# Shaping a nanobody against a Nocardia DUF6879 protein

Target sequence: MKILQADEFLGLFEQCKESAFHIEVRDAYAVPDESEPFRRFLRNEEDDYEWFRDWLNIVNALGKRGAIMTRVRVVTEPHSDYHRWLLKTTKLNAEAGEDIRYLSRQMVDASKVPSDDWWIFDNHQVVFNLVDNEGRPAGGAATTDIQIVEHCRRVREQLWEMAIPYPEYFRSSAEGTDRP

Starting nanobody: EVQLVESGGGLVQPGGSLRLSCAASGRTGTIFTMAWFRQAPGQEREFVAGINVNSGSTLYADSVRGRFTNSRDNSKNTLYLQMNSLRAEDTAVYYCAAGLWNVPGGLYSAALMNYWGQGTLVTVSS

Here is the predicted structure of the unmutated complex.
């Protein structure tokens, strides 16, 4: 596997021709908990989402080239404050062109859920999201190994079929229905 | 490994200006973000300003928006913080930080930062 430089990883989105898929499996991924946008959410304050603009521009550019970006988020219910915040902000991802689905962890065999977040680009390359000893994001490791790529493609196929599209999931969730 | 060294702190009168510098060295090609945080005595470390090293996009805490400007010299791997219209409440130790990976967009929190400088003291006093 190759550890990517920052520009190499971001370049994969520019080089993407057909598809980019991301699986997110961490419930306890605490990286945004201290961020000002998350604190505004907890305080029920306005957010202009300026912090999200760079990512949304990447998604929009990829879609303009005719590529498709898809995502599955595996979440535990009842939702943490972090997941409630994600559910609210996912509207922006969807408007930018991501096709995002949510999968309740209680609805899937734990053995079918990967231990790490990862991307598949153009069905040929997998990038694993790395974490350091303290659980912080620490870059990505890329591989084109056929066995690893085929395994990740099968996992994507299985989870995508089970996952619920964001608009439907949001409407049925506590955030969308405001239910206790 | 990345090392960060801040400079430019000092004593300044209210309404004055200072420019802080943060020089990054080592394996800087893995850096996605750089940011300034500050910590006043008896307070939590707080976000001041951040920059996406690839896009150049910046983000500011509300308390400094319009007064502070974050910028980066790509050729020197140096982050700058231009601080204008300084107030007594800006008194703090200012820290440079760098993150290797950025959770969607410009999220800046201490928990996301992989490397920290030692800090430089800014005192705003009449």
């Amino acid at each position: 596997m190759k550890i990517l430089q920052a520009d190499e990883f971001l370049g994969l989105f520019e080089q993407c021709k057909e598809s980019a898929f991301h699986i997110e499996v961490r419930d306890a991924y605490a990286v945004p908990d201290e961020s000002e946008p998350f604190r505004r959410f907890l305080r029920n304050e306005e957010d202009d989402y300026e912090w999200f603009r760079d990512w949304l521009n990447i998604v929009n550019a990829l879609g303009k080239r005719g590529a498709i970006m898809t995502r599955v988020r595996v979440v535990t219910e009842p939702h943490s404050d972090y997941h409630r915040w994600l559910l609210k902000t996912t509207k922006l991802n969807a408007e930018a062109g991501e096709d995002i689905r949510y999968l309740s962890r209680q609805m899937v065999d734990a053995s079918k859920v990967p231990s790490d977040d990862w991307w598949i680009f153009d069905n040929h390359q997998v990038v694993f999201n790395l974490v350091d000893n303290e659980g912080r994001p620490a870059g990505g490791a890329a591989t084109t190994d056929i066995q690893i790529v085929e395994h990740c493609r099968r996992v994507r196929e299985q989870l995508w079929e089970m996952a619920i599209p964001y608009p439907e999931y949001f409407r049925s969730s506590a955030e969308g229905t405001d239910r206790p | 490994e990345v090392q960060l060294v801040e400079s430019g702190g000092g004593l300044v009168q209210p309404g004055g200006s200072l420019r802080l510098s943060c020089a990054a060295s080592g394996r800087t090609g893995t850096i996605f973000t750089m940011a300034w945080f500050r910590q006043a005595p008896g307070q939590e470390r707080e976000f001041v300003a951040g920059i996406n090293v690839n896009s150049g996009s910046t983000l500011y805490a509300d308390s400094v928006r319009g007064r502070f400007t974050n910028s980066r010299d790509n050729s020197k791997n140096t982050l700058y913080l231009q601080m204008n219209s300084l107030r007594a409440e800006d008194t703090a130790v200012y820290y440079c930080a760098a993150g290797l990976w950025n959770v969607p967009g410009g999220l800046y929190s201490a928990a996301l930062m992989n490397y920290w400088g030692q800090g430089t003291l800014v005192t705003v006093s009449s």

The target is a DUF6879 family protein from Nocardia, or possibly one domain of it. Every structure here is modelled, and every binding verdict is a prediction drawn from the models, not a measurement. Numbering runs sequentially along each chain, without an antibody scheme. Target residues are always marked as such; all others are the binder's.

At the start, CDR1 meets the target around Q5, A6, F9 and L10. In CDR2, N52, S55 and S57 all hydrogen-bond to target D54. CDR3 spreads widely: W101 lies against target F9 and P137, P104 against target F52, and L107 against target P37 and W85. Each variant is built on the running best, and its swaps carry forward only if it improves on that design.

## 1. G29R+L107A

The predicted affinity conferred by G29R+L107A falls far short of the starting design's. Before the swaps, G29 shares a backbone hydrogen bond with target A6, and L107 rests on target P37 and W85. The variant cannot be placed reliably, so crowding by arginine and lost hydrophobic contact at alanine are only possible causes.

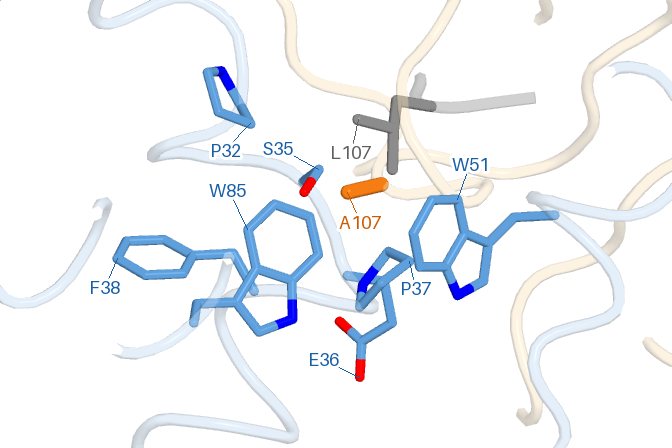
L107A laid onto the earlier pose near target P37 and W85, with the old side chain gray, the new one orange and target residues blue. In every panel, a dashed line is a polar contact in that particular model; the description keeps to bonds found in a majority of the models.

## 2. W101S+P104W+M113D

With W101S+P104W+M113D, this binder is predicted to grip the target far worse. The swaps remove a broad ring from target F9 and P137, add bulk beside target F52, and replace a methionine that grazes target R136. Losing W101 is plausibly costly, but no trustworthy pose emerges to show it.

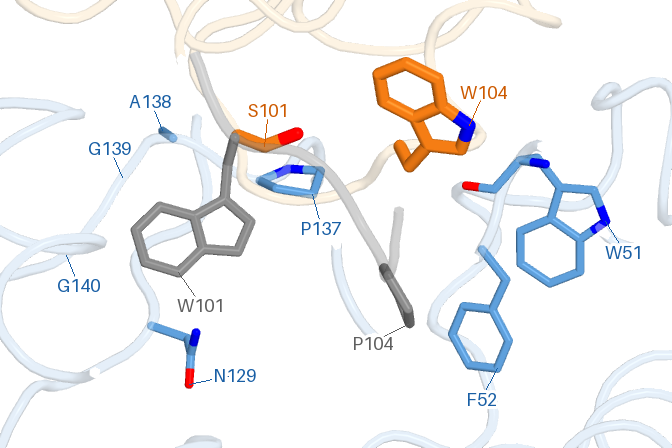
W101S+P104W laid onto the earlier pose near target F52 and P137.

## 3. T30I+L100S+L107F

The T30I+L100S+L107F variant is one to drop, with far weaker predicted binding. I30 loses the backbone hydrogen bond to target Q5, while S100 still meets target A138. F107 keeps target W85 but loses target P37, and S109 leaves target S35. The cost may be spread over both loops.

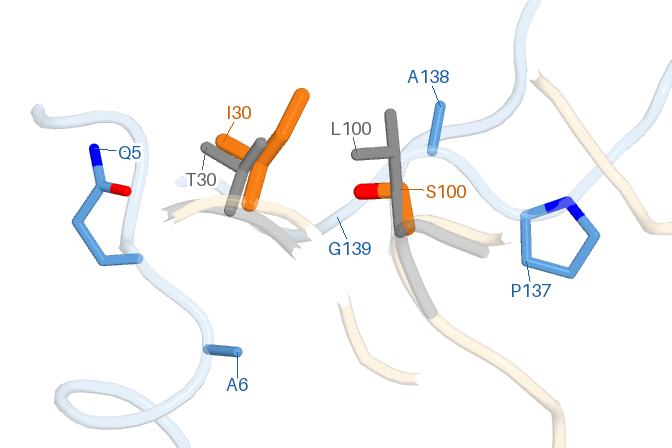
T30I+L100S with target Q5, A6 and A138.

## 4. S57A+L107F

The computed affinity with S57A+L107F trails that of the running best by a wide margin. Alanine lacks the hydroxyl that bonds to target D54, and F107 trades target P37 for target W51. Both L107F variants lose the contact between S109 and target S35, suggesting that the ring displaces the loop, though neither tests it alone.

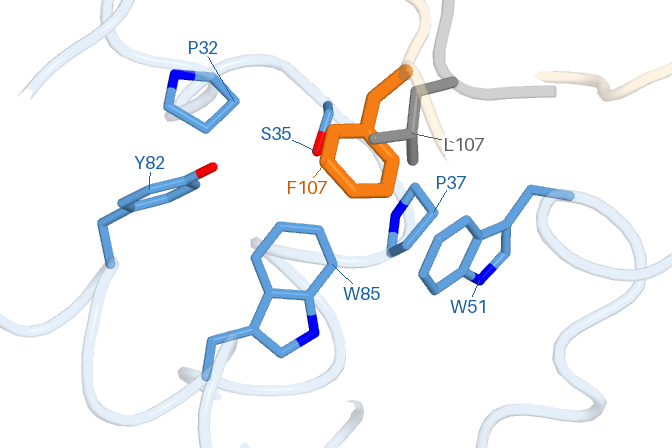
L107F among target P37, W51 and W85.

## 5. V103P+G106P

With V103P+G106P, this binder is expected to grip better, and it becomes the running best. P103 only brushes target W55, and P106 gives up glycine's backbone hydrogen bond to target W51, although W101 gains target L10. These contacts hardly explain the gain. Proline restricts the backbone, so the pair may hold CDR3 in a useful shape.

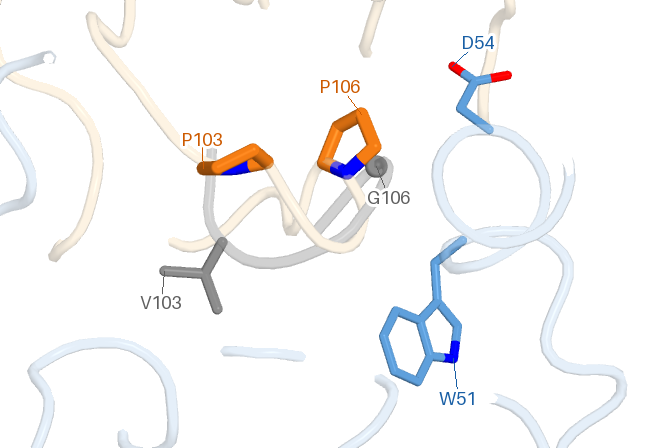
V103P+G106P near target W51 and D54, with the old binder laid onto the new pose.

## 6. T33S+P104D+A111G

The T33S+P104D+A111G variant brings no real predicted gain or loss and is set aside. Position 33 makes no lasting contact either way. D104 forms a salt bridge with target R71, close to the like charge of target E24, and the G111 backbone bonds to target E34 and R136. L107 loses its packing against target W51 and W85, perhaps cancelling these additions.

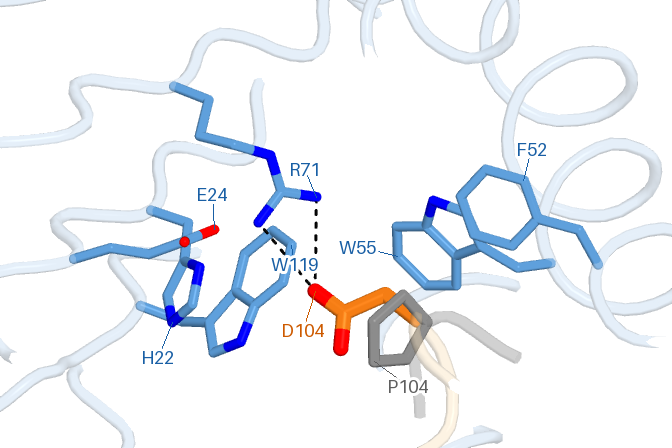
P104D with target E24, W55 and R71.

## 7. L100D+W101Y+L112F

The modelled affinity conferred by L100D+W101Y+L112F lies far below that of the running best. Beforehand, L100 covers target A138, W101 spans target F9, L10, P137 and G139, and L112 makes only glancing contact. No dependable pose results, but a charge and a smaller, more polar ring would plausibly suit this nonpolar patch poorly.

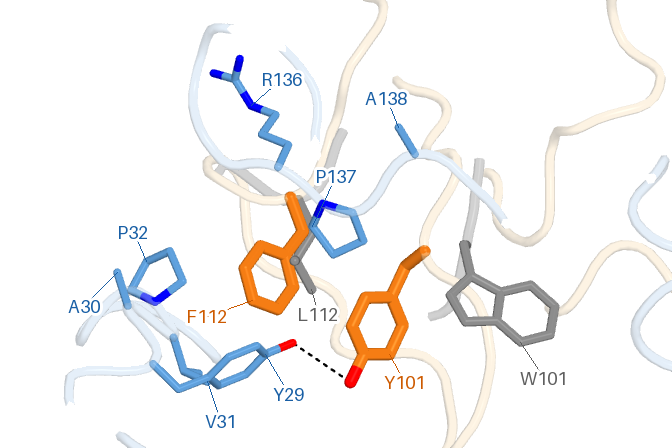
W101Y+L112F with target A30, R136 and P137.

## 8. F32W+A111V

With F32W+A111V, the predicted grip is worse. W32 meets target L10 as phenylalanine does, and V111 presses on target E34, which alanine only skims. W101 and P103 gain packing, but L107 loses target W85. Extra contacts evidently need not improve a design.

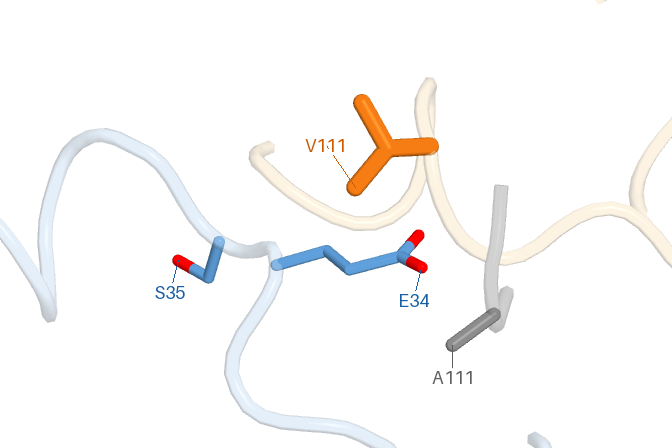
A111V beside target E34 and S35, with the old binder laid onto the new pose.

## 9. F32N+G105R+L107E

The F32N+G105R+L107E variant is dropped, as it is predicted to bind far worse. Where glycine makes little contact, R105 forms a salt bridge with target E24 and a hydrogen bond with target Y82. However, N32 loses the packing on target L10, and E107 that on target W51 and W85. Making two hydrophobic residues polar probably outweighs the new bonds.

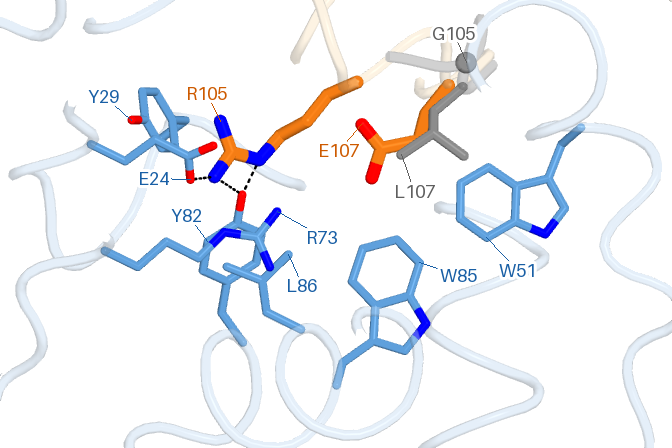
G105R+L107E near target E24, Y82 and W85, with the old binder laid onto the new pose.

## 10. F32L+G105K

The expected affinity with F32L+G105K trails that of the running best. The smaller L32 scarcely reaches target L10, and W101 loses that residue too. K105 lies along target W51 and F52 but brings its charge near target R73. Either looser packing or repulsion could be responsible.

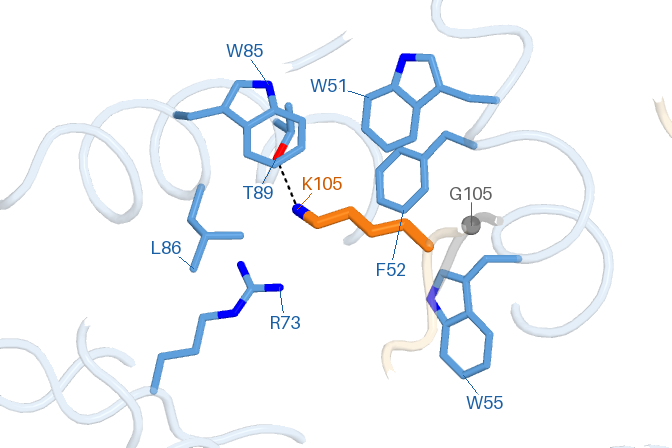
G105K among target W51, F52 and R73.

## 11. T30L+N54L+L100A

With T30L+N54L+L100A, this binder is computed to grip about the same, so the running best stands. L54 extends asparagine's contact with target L10 to target A6 and D7, and A100 retains target A138. Losses may offset the broader packing: L30 lacks the bond to target Q5, F32 leaves target L10, and L107 leaves target W51 and W85.

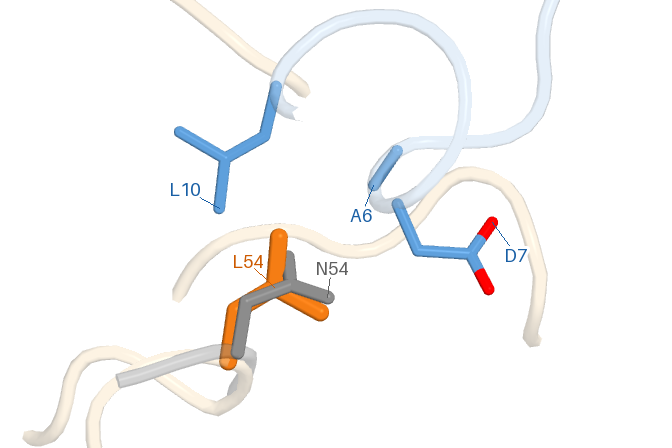
N54L with target A6, D7 and L10.

## 12. T30S+T58W+G105L

The T30S+T58W+G105L variant is a drop, with weaker predicted binding. W58 gains a backbone hydrogen bond to target R53 and L105 reaches target Y29, but S30 loses the bond to target Q5. W101 also comes away from target F9 and L10, and L107 from target W51, which may cost more than the new contacts return.

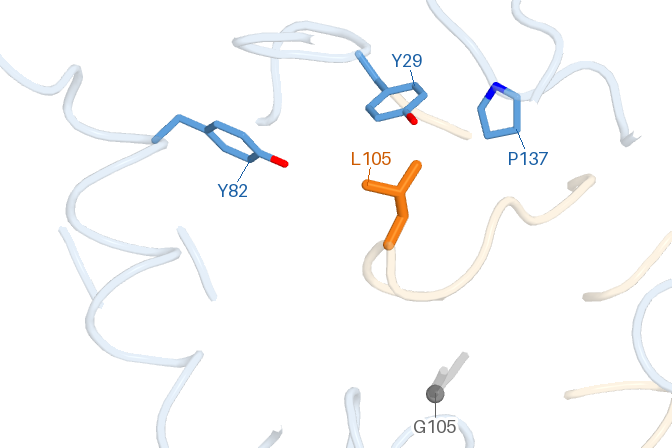
G105L near target Y29 and Y82, with the old binder laid onto the new pose.

## 13. N54D+P104K+L107R

The predicted affinity conferred by N54D+P104K+L107R is far below that of the running best. Charges replace N54 on target L10, P104 on target F52 and W55, and L107 on target W51 and W85. The new pose is uncertain, but stripping water from charged groups to meet nonpolar surfaces is generally expensive.

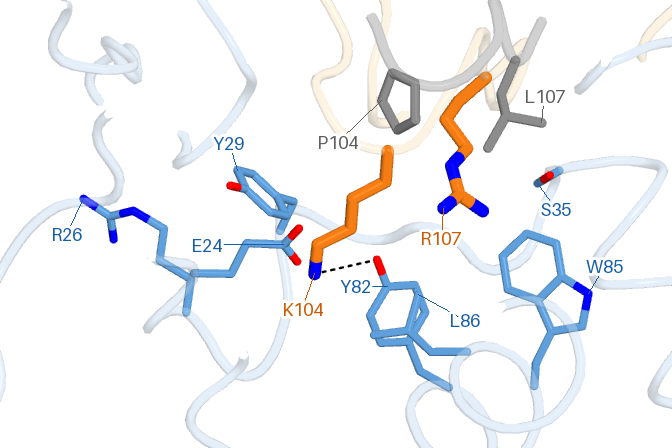
P104K+L107R with target E24, Y82 and W85.

## 14. N52G+A111F

With N52G+A111F, the modelled grip weakens. Glycine removes the hydrogen bond from N52 to target D54. F111 replaces alanine's faint contacts with packing on target V31 and a backbone bond to target R136, while R65 nears the like charge of target R40. The lost bond is a reasonable suspect, though it is not isolated.

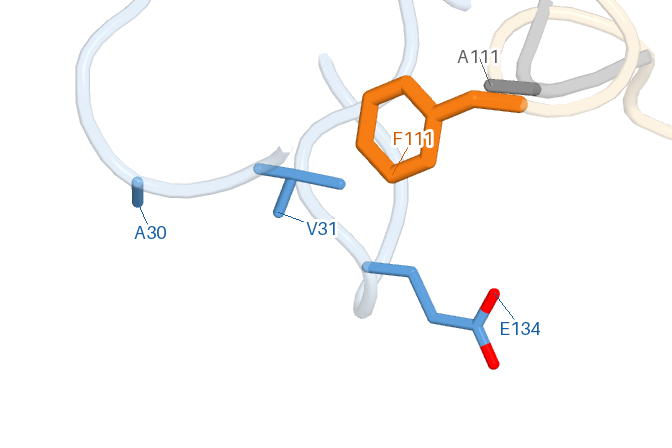
A111F beside target A30 and V31.

## 15. T30L+S57R+P104D

The T30L+S57R+P104D variant is a keeper: it is predicted to bind better and becomes the running best. L30 keeps the backbone bond to target Q5 and adds packing there. Where serine offers a hydrogen bond, the longer, positive R57 forms salt bridges with target E50 and D54, although R65 loses its own to target E50. D104 gives up target F52 and again pairs with target R71.

T30L and P104D each appear in an earlier variant that makes little difference. This points toward S57R, but their different partner swaps leave the credit unsettled.

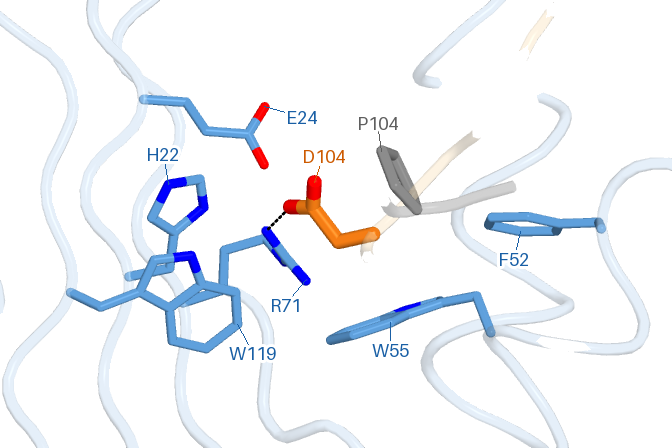
P104D with target H22, W55 and R71.

## 16. N54L+G105R+A111R

The predicted affinity conferred by N54L+G105R+A111R exceeds that of the running best, so all three swaps carry forward. L54 again spreads over target A6, D7 and L10. R111 exchanges alanine's contacts with target V31 and R136 for a salt bridge to target D33 and a backbone bond to target E34.

Unlike glycine, R105 lies against target W51, W85 and L86 and hydrogen-bonds to target T89, despite the nearby positive target R73. The same arginine sits differently in variant 9, so its value probably depends on its neighbours, here including L107 and the negative D104.

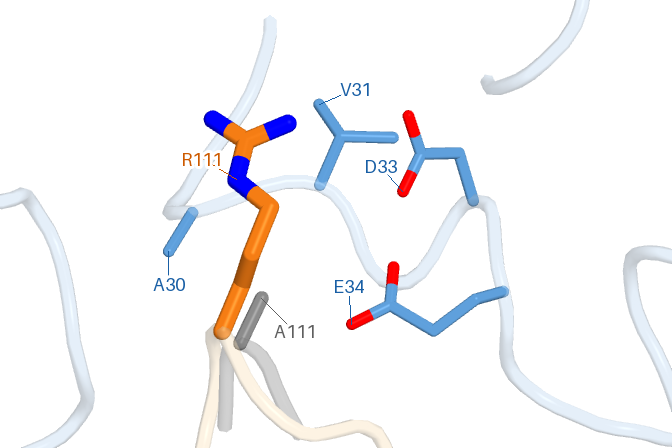
A111R beside target D33 and E34.

## 17. G29Q+Y108N+L112T

With G29Q+Y108N+L112T, this binder is predicted to grip worse. Q29 preserves the backbone bond to target A6, and N108 meets target P37, whereas tyrosine only grazes target S35. T112 leaves target A30 and P32 for target P137, and R105 loses target W51 while pairing with target E24. A less favorable CDR3 arrangement is possible, but the contacts give no clear cause.

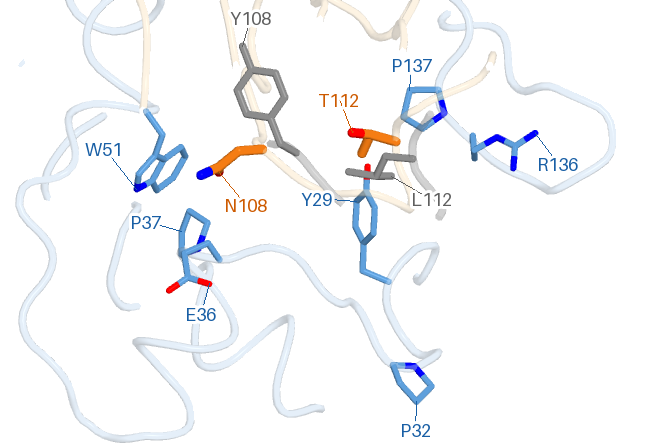
Y108N+L112T with target P32, P37 and P137.

## What this target wants

The overall best is variant 16, which carries T30L+N54L+S57R+V103P+P104D+G105R+G106P+A111R. Its interface is modelled with confidence, and it is predicted to bind far better than the starting design.

Final sequence: EVQLVESGGGLVQPGGSLRLSCAASGRTGLIFTMAWFRQAPGQEREFVAGINVLSGRTLYADSVRGRFTNSRDNSKNTLYLQMNSLRAEDTAVYYCAAGLWNPDRPLYSARLMNYWGQGTLVTVSS

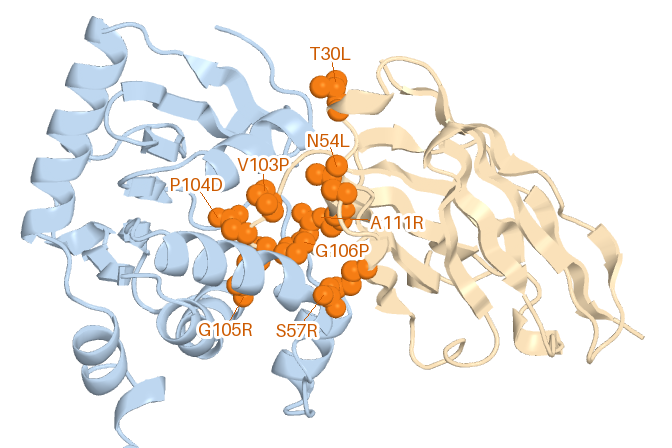
The whole final complex, with the target pale blue, the binder pale orange and side chains that differ from the start as orange spheres.

Along the target stretch from Q5 to L10, the predictions favor backbone hydrogen bonds from positions 29 and 30, with hydrophobic packing from L30, L54 and W101. Around target E50 and D54, they favor hydrogen-bonding side chains at 52 and 55 and a long, positive one at 57.

In CDR3, they favor prolines at 103 and 106, an acid at 104 facing target R71, and an arginine at 111 facing target D33. Target W51 and W85 are covered by R105 and L107. Since the swaps arrive in groups, the evidence supports these combinations more firmly than any single residue.

The predictions argue against shrinking W101, replacing F32, removing the bonds to target D54, or making L107 small, aromatic or charged. The favored charges have a complementary partner within reach and leave the main hydrophobic contacts of CDR3 in place.